# Editing a minibinder against a DUF4159 domain-containing protein

The target is a DUF4159 domain-containing protein.

Target sequence: MSLVADEFVFTTAQYESGDWDSAPLVPANLIDSVARYTSIRVAPQGAIVPLSSDALLRHPLVYLTGHLPVRFNDAERATLRRFLDRGGMLFVDDHNHDVDGMFHKTATEELTRVAGPLAELPNDDPLYRAFFTFADGPPTTSHELNGWGDNLVHKHLLAAKRGDRIAVLYSNKDYSSEWNFHPENKRFQSVDTTRFGVNIVVYALTR

Starting binder: SSGGDWSDEEMERLAHEELERRLRKLKKKVEEYPPEQVAFIREKLEKAEHMAKKGKTKEFKEALEEVEELYERMRRQ

Computed backbone of the complex, before any changes:
Amino acid sequence: MSLVADEFVFTTAQYESGDWDSAPLVPANLIDSVARYTSIRVAPQGAIVPLSSDALLRHPLVYLTGHLPVRFNDAERATLRRFLDRGGMLFVDDHNHDVDGMFHKTATEELTRVAGPLAELPNDDPLYRAFFTFADGPPTTSHELNGWGDNLVHKHLLAAKRGDRIAVLYSNKDYSSEWNFHPENKRFQSVDTTRFGVNIVVYALTR
Amino acid sequence: SSGGDWSDEEMERLAHEELERRLRKLKKKVEEYPPEQVAFIREKLEKAEHMAKKGKTKEFKEALEEVEELYERMRRQ
């Protein structure tokens, strides 16, 4: 099994319980940014892969988002466990930006079940210098600054690790909204949050 | 944390509850504007509230997303 298919394919997780497709422009926007900033060969179209599918294991990075409660079925949990144990990285973003909301509560419970406890990621983690340098940790989102969701600015992401490797990276900051802008209207696209999306991709491919 | 799975009925209830939380937060944000500036948005909020009261979660979600989009467009101007 080789990850050297010559192309990185940005992959969105399809799970059955919620609105996995709530940020449909994220793949195109992050693909454009990876191609613009890096020499990574990136497929022009992202993939949508069911969490229950063995196809998940072919991808080094999988993106998962939503607003609604998360419940993984047994097949999804089993496949996700294998994915994480075999070097895969899952990035989960709470599209609500709300630690008191149902996505946060139920997604963190499901992630804990498959990956173990989520803990604060130190802001000096190699993730924050994987390509661009984020000296102060995860960049703030527009929705954090505008008091959307839980009205807080969160200073840390959460992670579950396999050894020194981040296997699950969890955000309650709503990066999904930041990355879900139309490509031709870049004045609403934050440079810092876009660059952080590139860091996540580079981290997943190089660790 | 418990090891129990949520039933389909519980998942529907939680989804509806989350949409109601989003609606309440949006209403508070809209109230920060002069009524004449948000008259159309308030009309759409009433539609979303109607769907919520009828327990039509899919229609509620769709109506709420429409209002959220209108609010965001107004805010960014």
């Amino acid at each position: 099994m080789s990850l050297v298919a010559d192309e990185f394919v940005f992959t969105t997780a399809q799970y059955e319980s919620g609105d996995w497709d709530s940020a449909p422009l994220v793949p195109a926007n992050l693909i454009d940014s990876v191609a613009r900033y890096t020499s990574i060969r990136v497929a022009p179209q992202g993939a949508i892969v069911p969490l229950s599918s063995d196809a998940l294991l072919r991808h080094p990075l999988v993106y998962l988002t939503g607003h609604l409660p998360v419940r993984f079925n047994d097949a999804e949990r089993a496949t996700l466990r294998r994915f994480l144990d075999r070097g895969g990285m899952l990035f989960v973003d709470d599209h609500n930006h709300d630690v008191d909301g149902m996505f946060h509560k139920t997604a963190t419970e499901e992630l804990t079940r498959v990956a173990g406890p989520l803990a604060e990621l130190p802001n000096d983690d190699p993730l924050y210098r994987a390509f661009f340098t984020f000296a102060d940790g995860p960049p703030t989102t527009s929705h954090e600054l505008n008091g959307w969701g839980d009205n807080l600015v969160h200073k840390h992401l959460l992670a579950a690790k396999r050894g020194d490797r981040i296997a699950v990276l969890y955000s309650n900051k709503d990066y999904s909204s930041e990355w879900n802008f139309h490509p031709e209207n870049k004045r609403f696209q934050s440079v810092d949050t876009t660059r952080f999306g590139v860091n996540i991709v580079v981290y997943a491919l190089t660790r | 944390s418990s090891g129990g799975d949520w039933s389909d009925e519980e998942m529907e209830r939680l989804a509806h509850e989350e949409l109601e939380r989003r609606l309440r937060k949006l209403k508070k944000k809209v109230e920060e504007y002069p009524p004449e500036q948000v008259a159309f948005i308030r009309e759409k909020l009433e539609k979303a509230e109607h769907m919520a009261k009828k327990g039509k979660t899919k229609e509620f979600k769709e109506a709420l997303e429409e209002v959220e989009e209108l609010y965001e467009r107004m805010r960014r101007q």

However plausible, all structures and binding effects here are predictions, not measurements.

## The N-terminal loop and helices 1 and 3

Round 1 makes the binder edits W6N and D8I. Trp6, in the N-terminal loop, rests on target Thr106 and hydrogen-bonds through its backbone to target Arg71. Asp8, on helix 1, forms a salt bridge with that arginine. Scored against the starting design. Predicted verdict: large loss. No reliable pose emerges. Losing the charge pair may contribute, though neither edit is isolated.

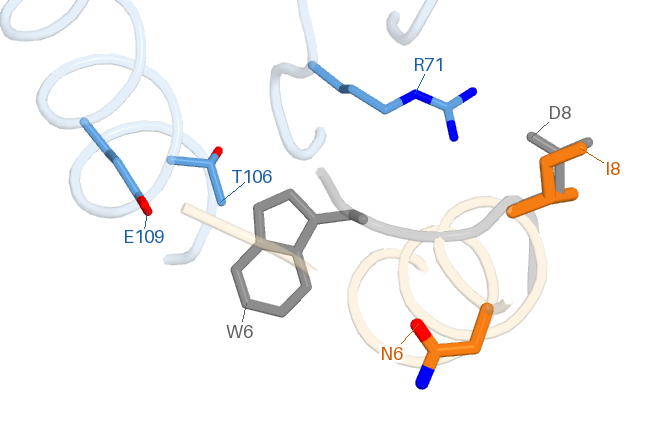
W6N and D8I overlaid on the earlier pose, with old side chains gray, new ones orange, and target Arg71, Thr106 and Glu109 blue. Here and below, any dashes link polar atoms that lie close in one sampled model; only those that persist from model to model count as bonds in the text.

Round 2 applies E17W and K25N to the template, meaning the best design so far, here the starting one. Glu17 grazes target Met102, while Lys25 pairs with target Asp98 and hydrogen-bonds to the backbone of target Gly149. What the edits do to predicted binding is weaken it. The binder's placement becomes uncertain, so contacts cannot explain why.

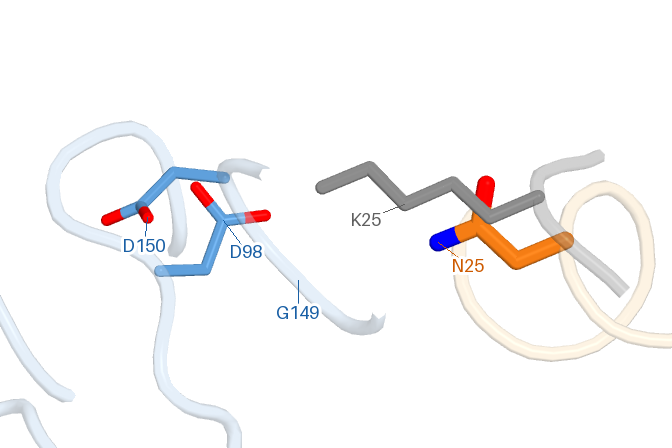
K25N near target Asp98, Gly149 and Asp150.

Round 3 tries D8E and E72D. Asp8 pairs with target Arg71, and Glu72, on helix 3, brushes target His143 and Trp148. Against the template, the variant loses on predicted affinity. It has no dependable pose. Both charges are preserved, so side-chain length may matter at one or both sites.

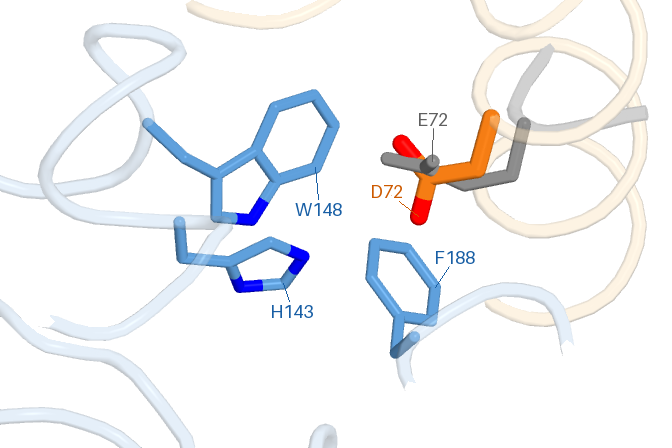
E72D near target His143, Trp148 and Phe188.

Round 4 combines W6L and K44Y. Trp6 touches target Arg71 and Thr106, while Lys44, on helix 2, has no lasting target contact. Scored both. Predicted verdict: gain, and the variant becomes the template. Leu6 keeps the backbone hydrogen bond to target Arg71 but leaves Thr106, and Tyr44 finds no steady partner. A large ring seems unnecessary at position 6, but the contacts do not explain the gain.

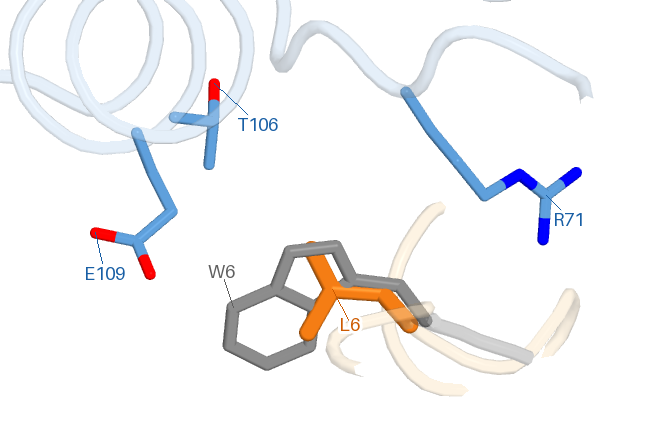
W6L beside target Arg71, Thr106 and Glu109.

Round 5 tries D8Y and M11D. Asp8 pairs with target Arg71, and Met11 lies across target Pro69, Val70 and Arg71. Their effect on modelled binding is to weaken it greatly. No trustworthy pose remains. Plausible causes are the missing salt bridge and the cost of stripping water from an aspartate where methionine packed.

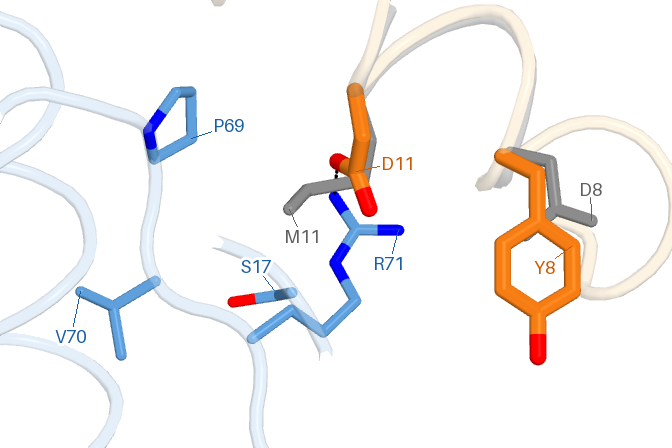
M11D and D8Y with target Ser17, Pro69, Val70 and Arg71.

Round 6 makes V38E on helix 2 and F60L on helix 3. Neither original residue consistently touches the target. Against the template, the variant roughly ties on predicted affinity and is not kept. Binder Arg76 now meets target Arg187, while binder Asp5 loses a salt bridge to target Arg113 and binder Glu17 leaves target Met102. These indirect changes may offset each other.

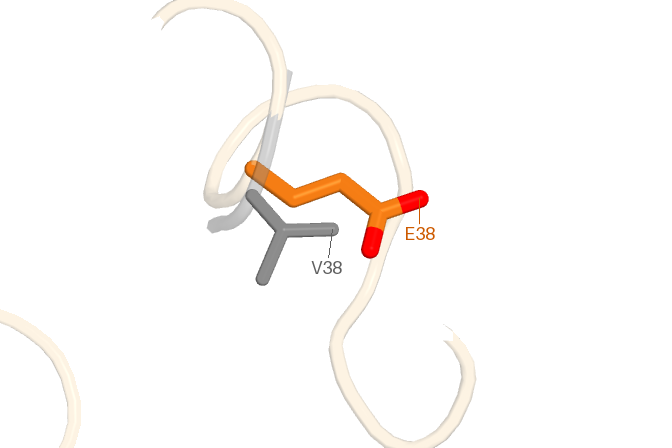
V38E, with no target residue close enough to draw.

## Helix 1 along target Met102 and Asp98

Round 7 pairs E18M with R22S. Glu18 hydrogen-bonds to target Asn96 and the backbone of target Met102, leans on that methionine, and sits near the like-charged target Asp98. Arg22 lies against target His67. Scored the pair. Predicted verdict: large loss. The binder cannot be placed with confidence, perhaps because methionine cannot reproduce glutamate's hydrogen bonds, though the serine may share the blame.

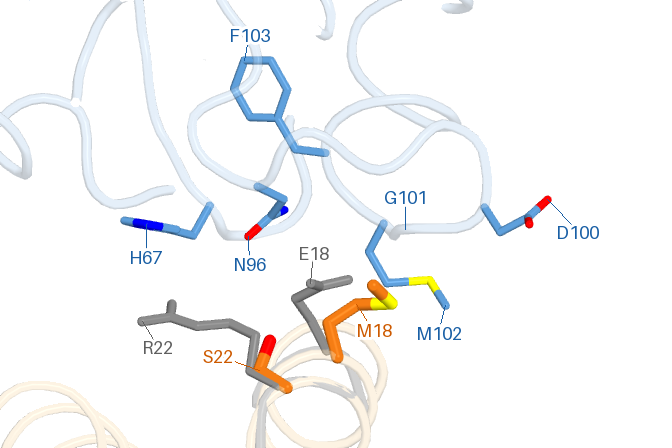
E18M and R22S overlaid on the earlier pose, near target His67, Asn96 and Met102.

Round 8 tries E18R and R76K. Glu18 bonds to target Asn96 and Met102, while Arg76 only skims target Phe181 and Phe188. What this does to computed binding is weaken it sharply. The pose is unresolved. Arginine could in principle complement target Asp98, but it cannot replace a hydrogen-bond acceptor, which may matter more.

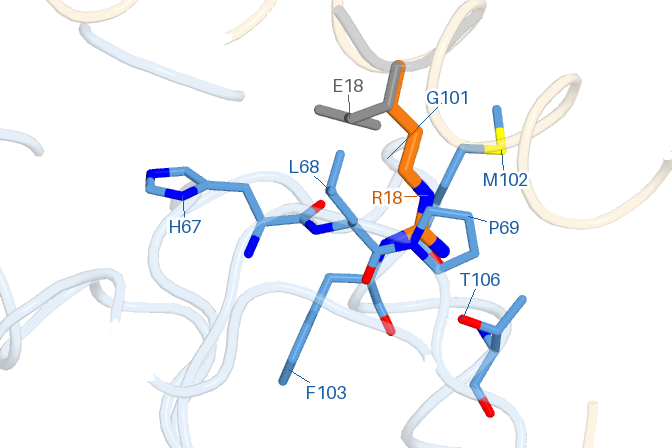
E18R overlaid on the earlier pose, near target Pro69, Gly101, Met102 and Phe103.

Round 9 combines L14R and K25H. Leu14 sits on target Pro69 and Met102, and Lys25 reaches target Asp98 and Gly149. Against the template, the variant loses heavily on predicted affinity. No convincing complex forms. A charge on that nonpolar patch is a likely cost, although the histidine's effect cannot be separated.

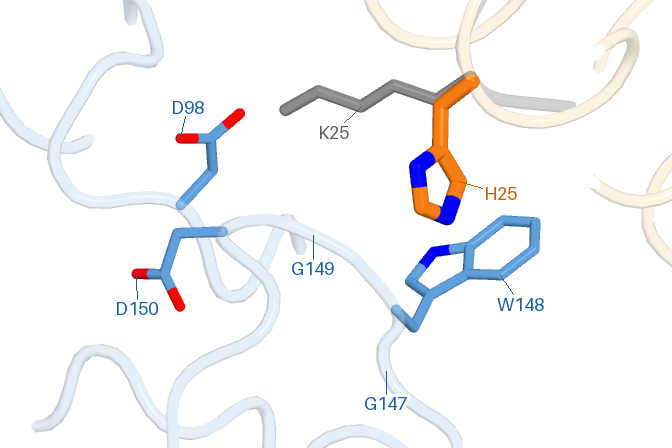
K25H overlaid on the earlier pose, near target Asp98, Trp148 and Gly149.

Round 10 makes L19F and L26F. Leu19 touches target Leu68, and Leu26 touches target Trp148. Scored both phenylalanines. Predicted verdict: loss. Each ring keeps the leucine's partner, while binder Arg22 leaves target His67 and binder Arg76 meets target Arg187. The added bulk may disturb how helix 1 sits.

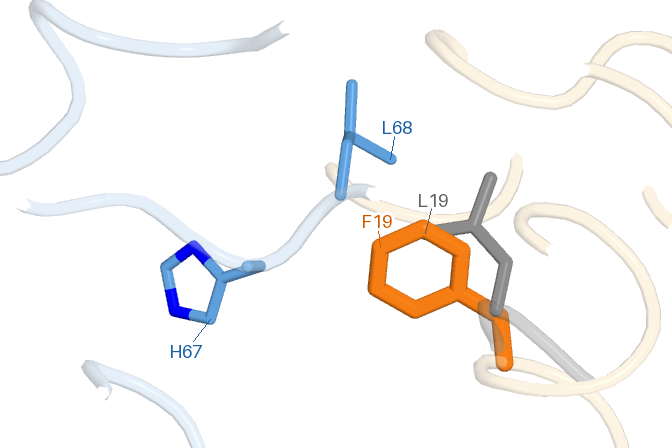
L19F beside target His67 and Leu68.

Round 11 tries K25M and A39D. Lys25 holds its salt bridge to target Asp98 and hydrogen bond to target Gly149, while Ala39 has no stable target contact. What the edits do to predicted binding is strengthen it, and both join the template. Met25 settles against target Trp148 and Gly149, and Asp39 has no steady partner. Binder Glu18 no longer sits close to target Asp98, and binder Lys61 leaves target Asp19. Flexible nonpolar packing and reduced repulsion may outweigh the lost salt bridge. The shorter, polar asparagine and histidine tried earlier would offer less of that packing.

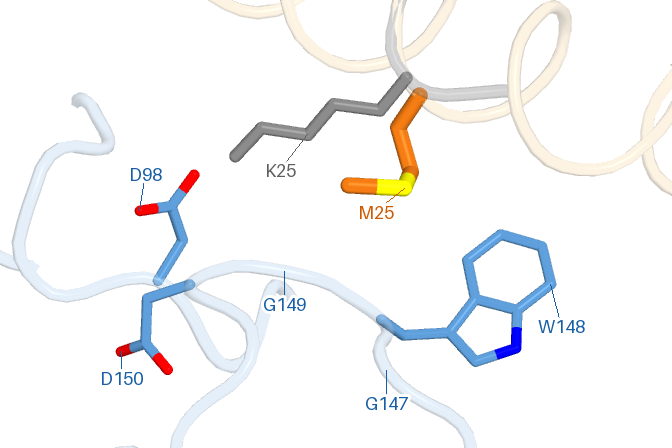
K25M with target Asp98, Trp148 and Gly149.

Round 12 pairs G3H with L14W. Gly3 makes no persistent target contact, and Leu14 covers target Pro69 and Met102. Against the template, the variant loses badly on expected affinity. Its pose is uncertain. Together with round 9, this suggests that position 14 has little room for larger residues, though both rounds carry a second edit.

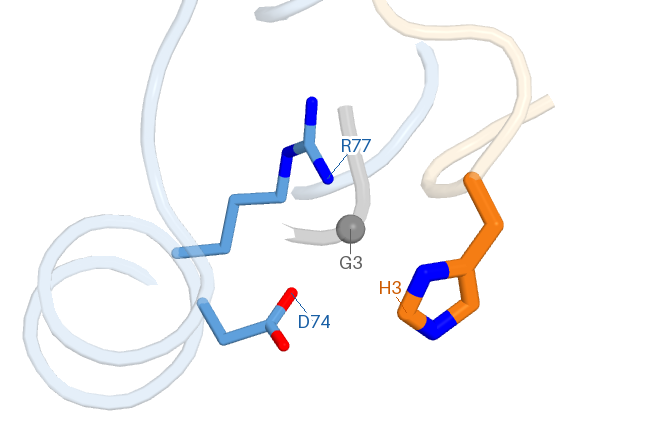
G3H overlaid on the earlier pose, near target Asp74 and Arg77.

Round 13 makes E18L and R21Y. Glu18 bonds to target Asn96 and Met102, while Arg21 pairs with target Asp98 and lies along target Asp100 and Gly101. Scored together. Predicted verdict: large loss. No credible pose results. Losing the salt bridge may hurt, and every variant lacking Glu18 has fared much worse, which points to a role for its carboxylate.

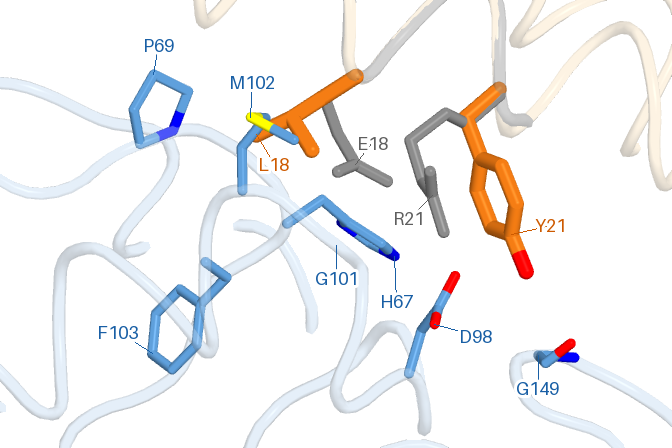
R21Y and E18L overlaid on the earlier pose, near target Asp98, Gly101 and Met102.

## Around target His67 and Trp148

Round 14 tries R22I and G55V. Arg22 rests on target His67, while Gly55, on helix 2, has no regular target contact. Their effect on modelled binding is to strengthen it, and both enter the template. The pose shifts: Ile22 only grazes target Asn96, Val55 presses on target Leu68, and binder Gln37 hydrogen-bonds to target Trp148 and the backbone of target Asn146. In exchange, binder Leu19 and Lys61 leave target Leu68, binder Tyr71 leaves target Trp148, and binder Glu18 again nears target Asp98. The gain plausibly comes from helix 2 taking over contacts, with neither edit credited alone.

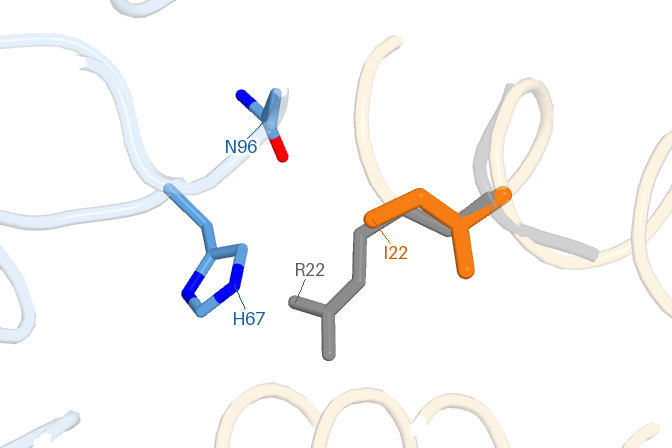
R22I near target His67 and Asn96.

Round 15 combines I22F and K29A. Ile22 lightly touches target Asn96, and Lys29 lies against target Trp148. Against the template, the variant loses on predicted affinity. Phe22 reaches target His67 and Trp148, and binder Tyr44 gains a hydrogen bond to target His143. However, Ala29 scarcely reaches target Trp148, and binder Gln37 loses its hydrogen bonds. The new packing apparently cannot repay the disruption around the tryptophan.

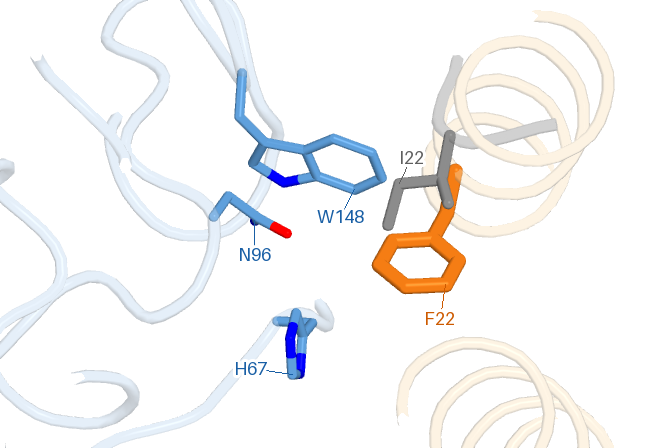
I22F with target His67, Asn96 and Trp148.

Round 16 makes F40L and K47Y on helix 2. Phe40 nestles among target Ser142, His143, Asn146, Trp148 and Phe188. Lys47 hydrogen-bonds to target His67, His95 and Ser177. Scored both. Predicted verdict: about neutral, so the template stays. Leu40 gives up target Ser142 and His143, while Tyr47 lies against target His67 and His95 and hydrogen-bonds to target Ser177 and Asn180. Binder Glu43 loses its hydrogen bonds but escapes the like charge of target Asp174, and binder Leu26, Gln37 and Asp39 add packing. The trades seem to balance.

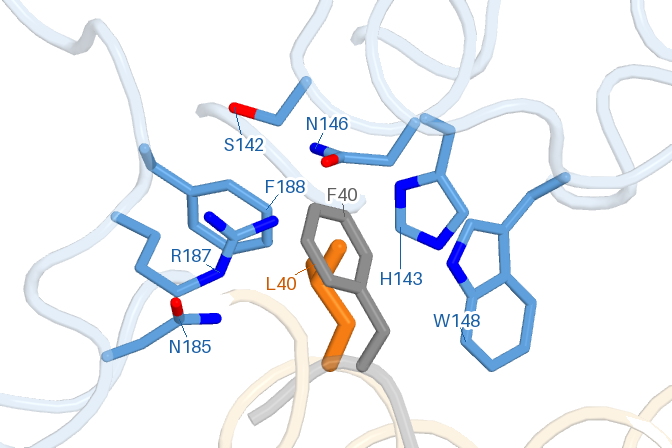
F40L among target Ser142, His143, Asn146, Trp148 and Phe188.

## The whole interface

The best design comes from round 14 and carries W6L, R22I, K25M, A39D, K44Y and G55V. It is predicted to bind far better than the start, with a confidently modelled interface.

Final binder: SSGGDLSDEEMERLAHEELERILRMLKKKVEEYPPEQVDFIREYLEKAEHMAKKVKTKEFKEALEEVEELYERMRRQ

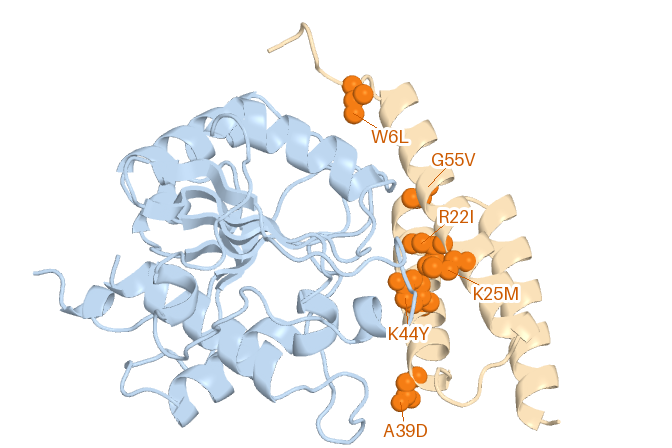
The final complex, with the target pale blue, the binder pale orange and the side chains that differ from the start as orange spheres.

Because edits came in pairs, preferences at single positions are inferences. On binder helix 1, the predictions favor Asp8 against target Arg71, medium-sized nonpolar residues at 11 and 14 over target Pro69, Glu18 at the backbone of target Met102, and Arg21 opposite target Asp98. Target Trp148 appears to suit packing from binder Met25, Lys29, Phe40 and Tyr44, plus a hydrogen bond from binder Gln37.

The favored pose has isoleucine at binder position 22 and helix 2 engaged, with binder Met51 and Val55 on target Leu68 and binder Glu43 and Lys47 bonding to target histidines and Ser177. Leucine at 40 with tyrosine at 47 is tolerated.

The predictions argue against replacing binder Asp8 or Glu18, placing charge at 11 or 14, using shorter polar residues at 25, and adding aromatic bulk along helix 1.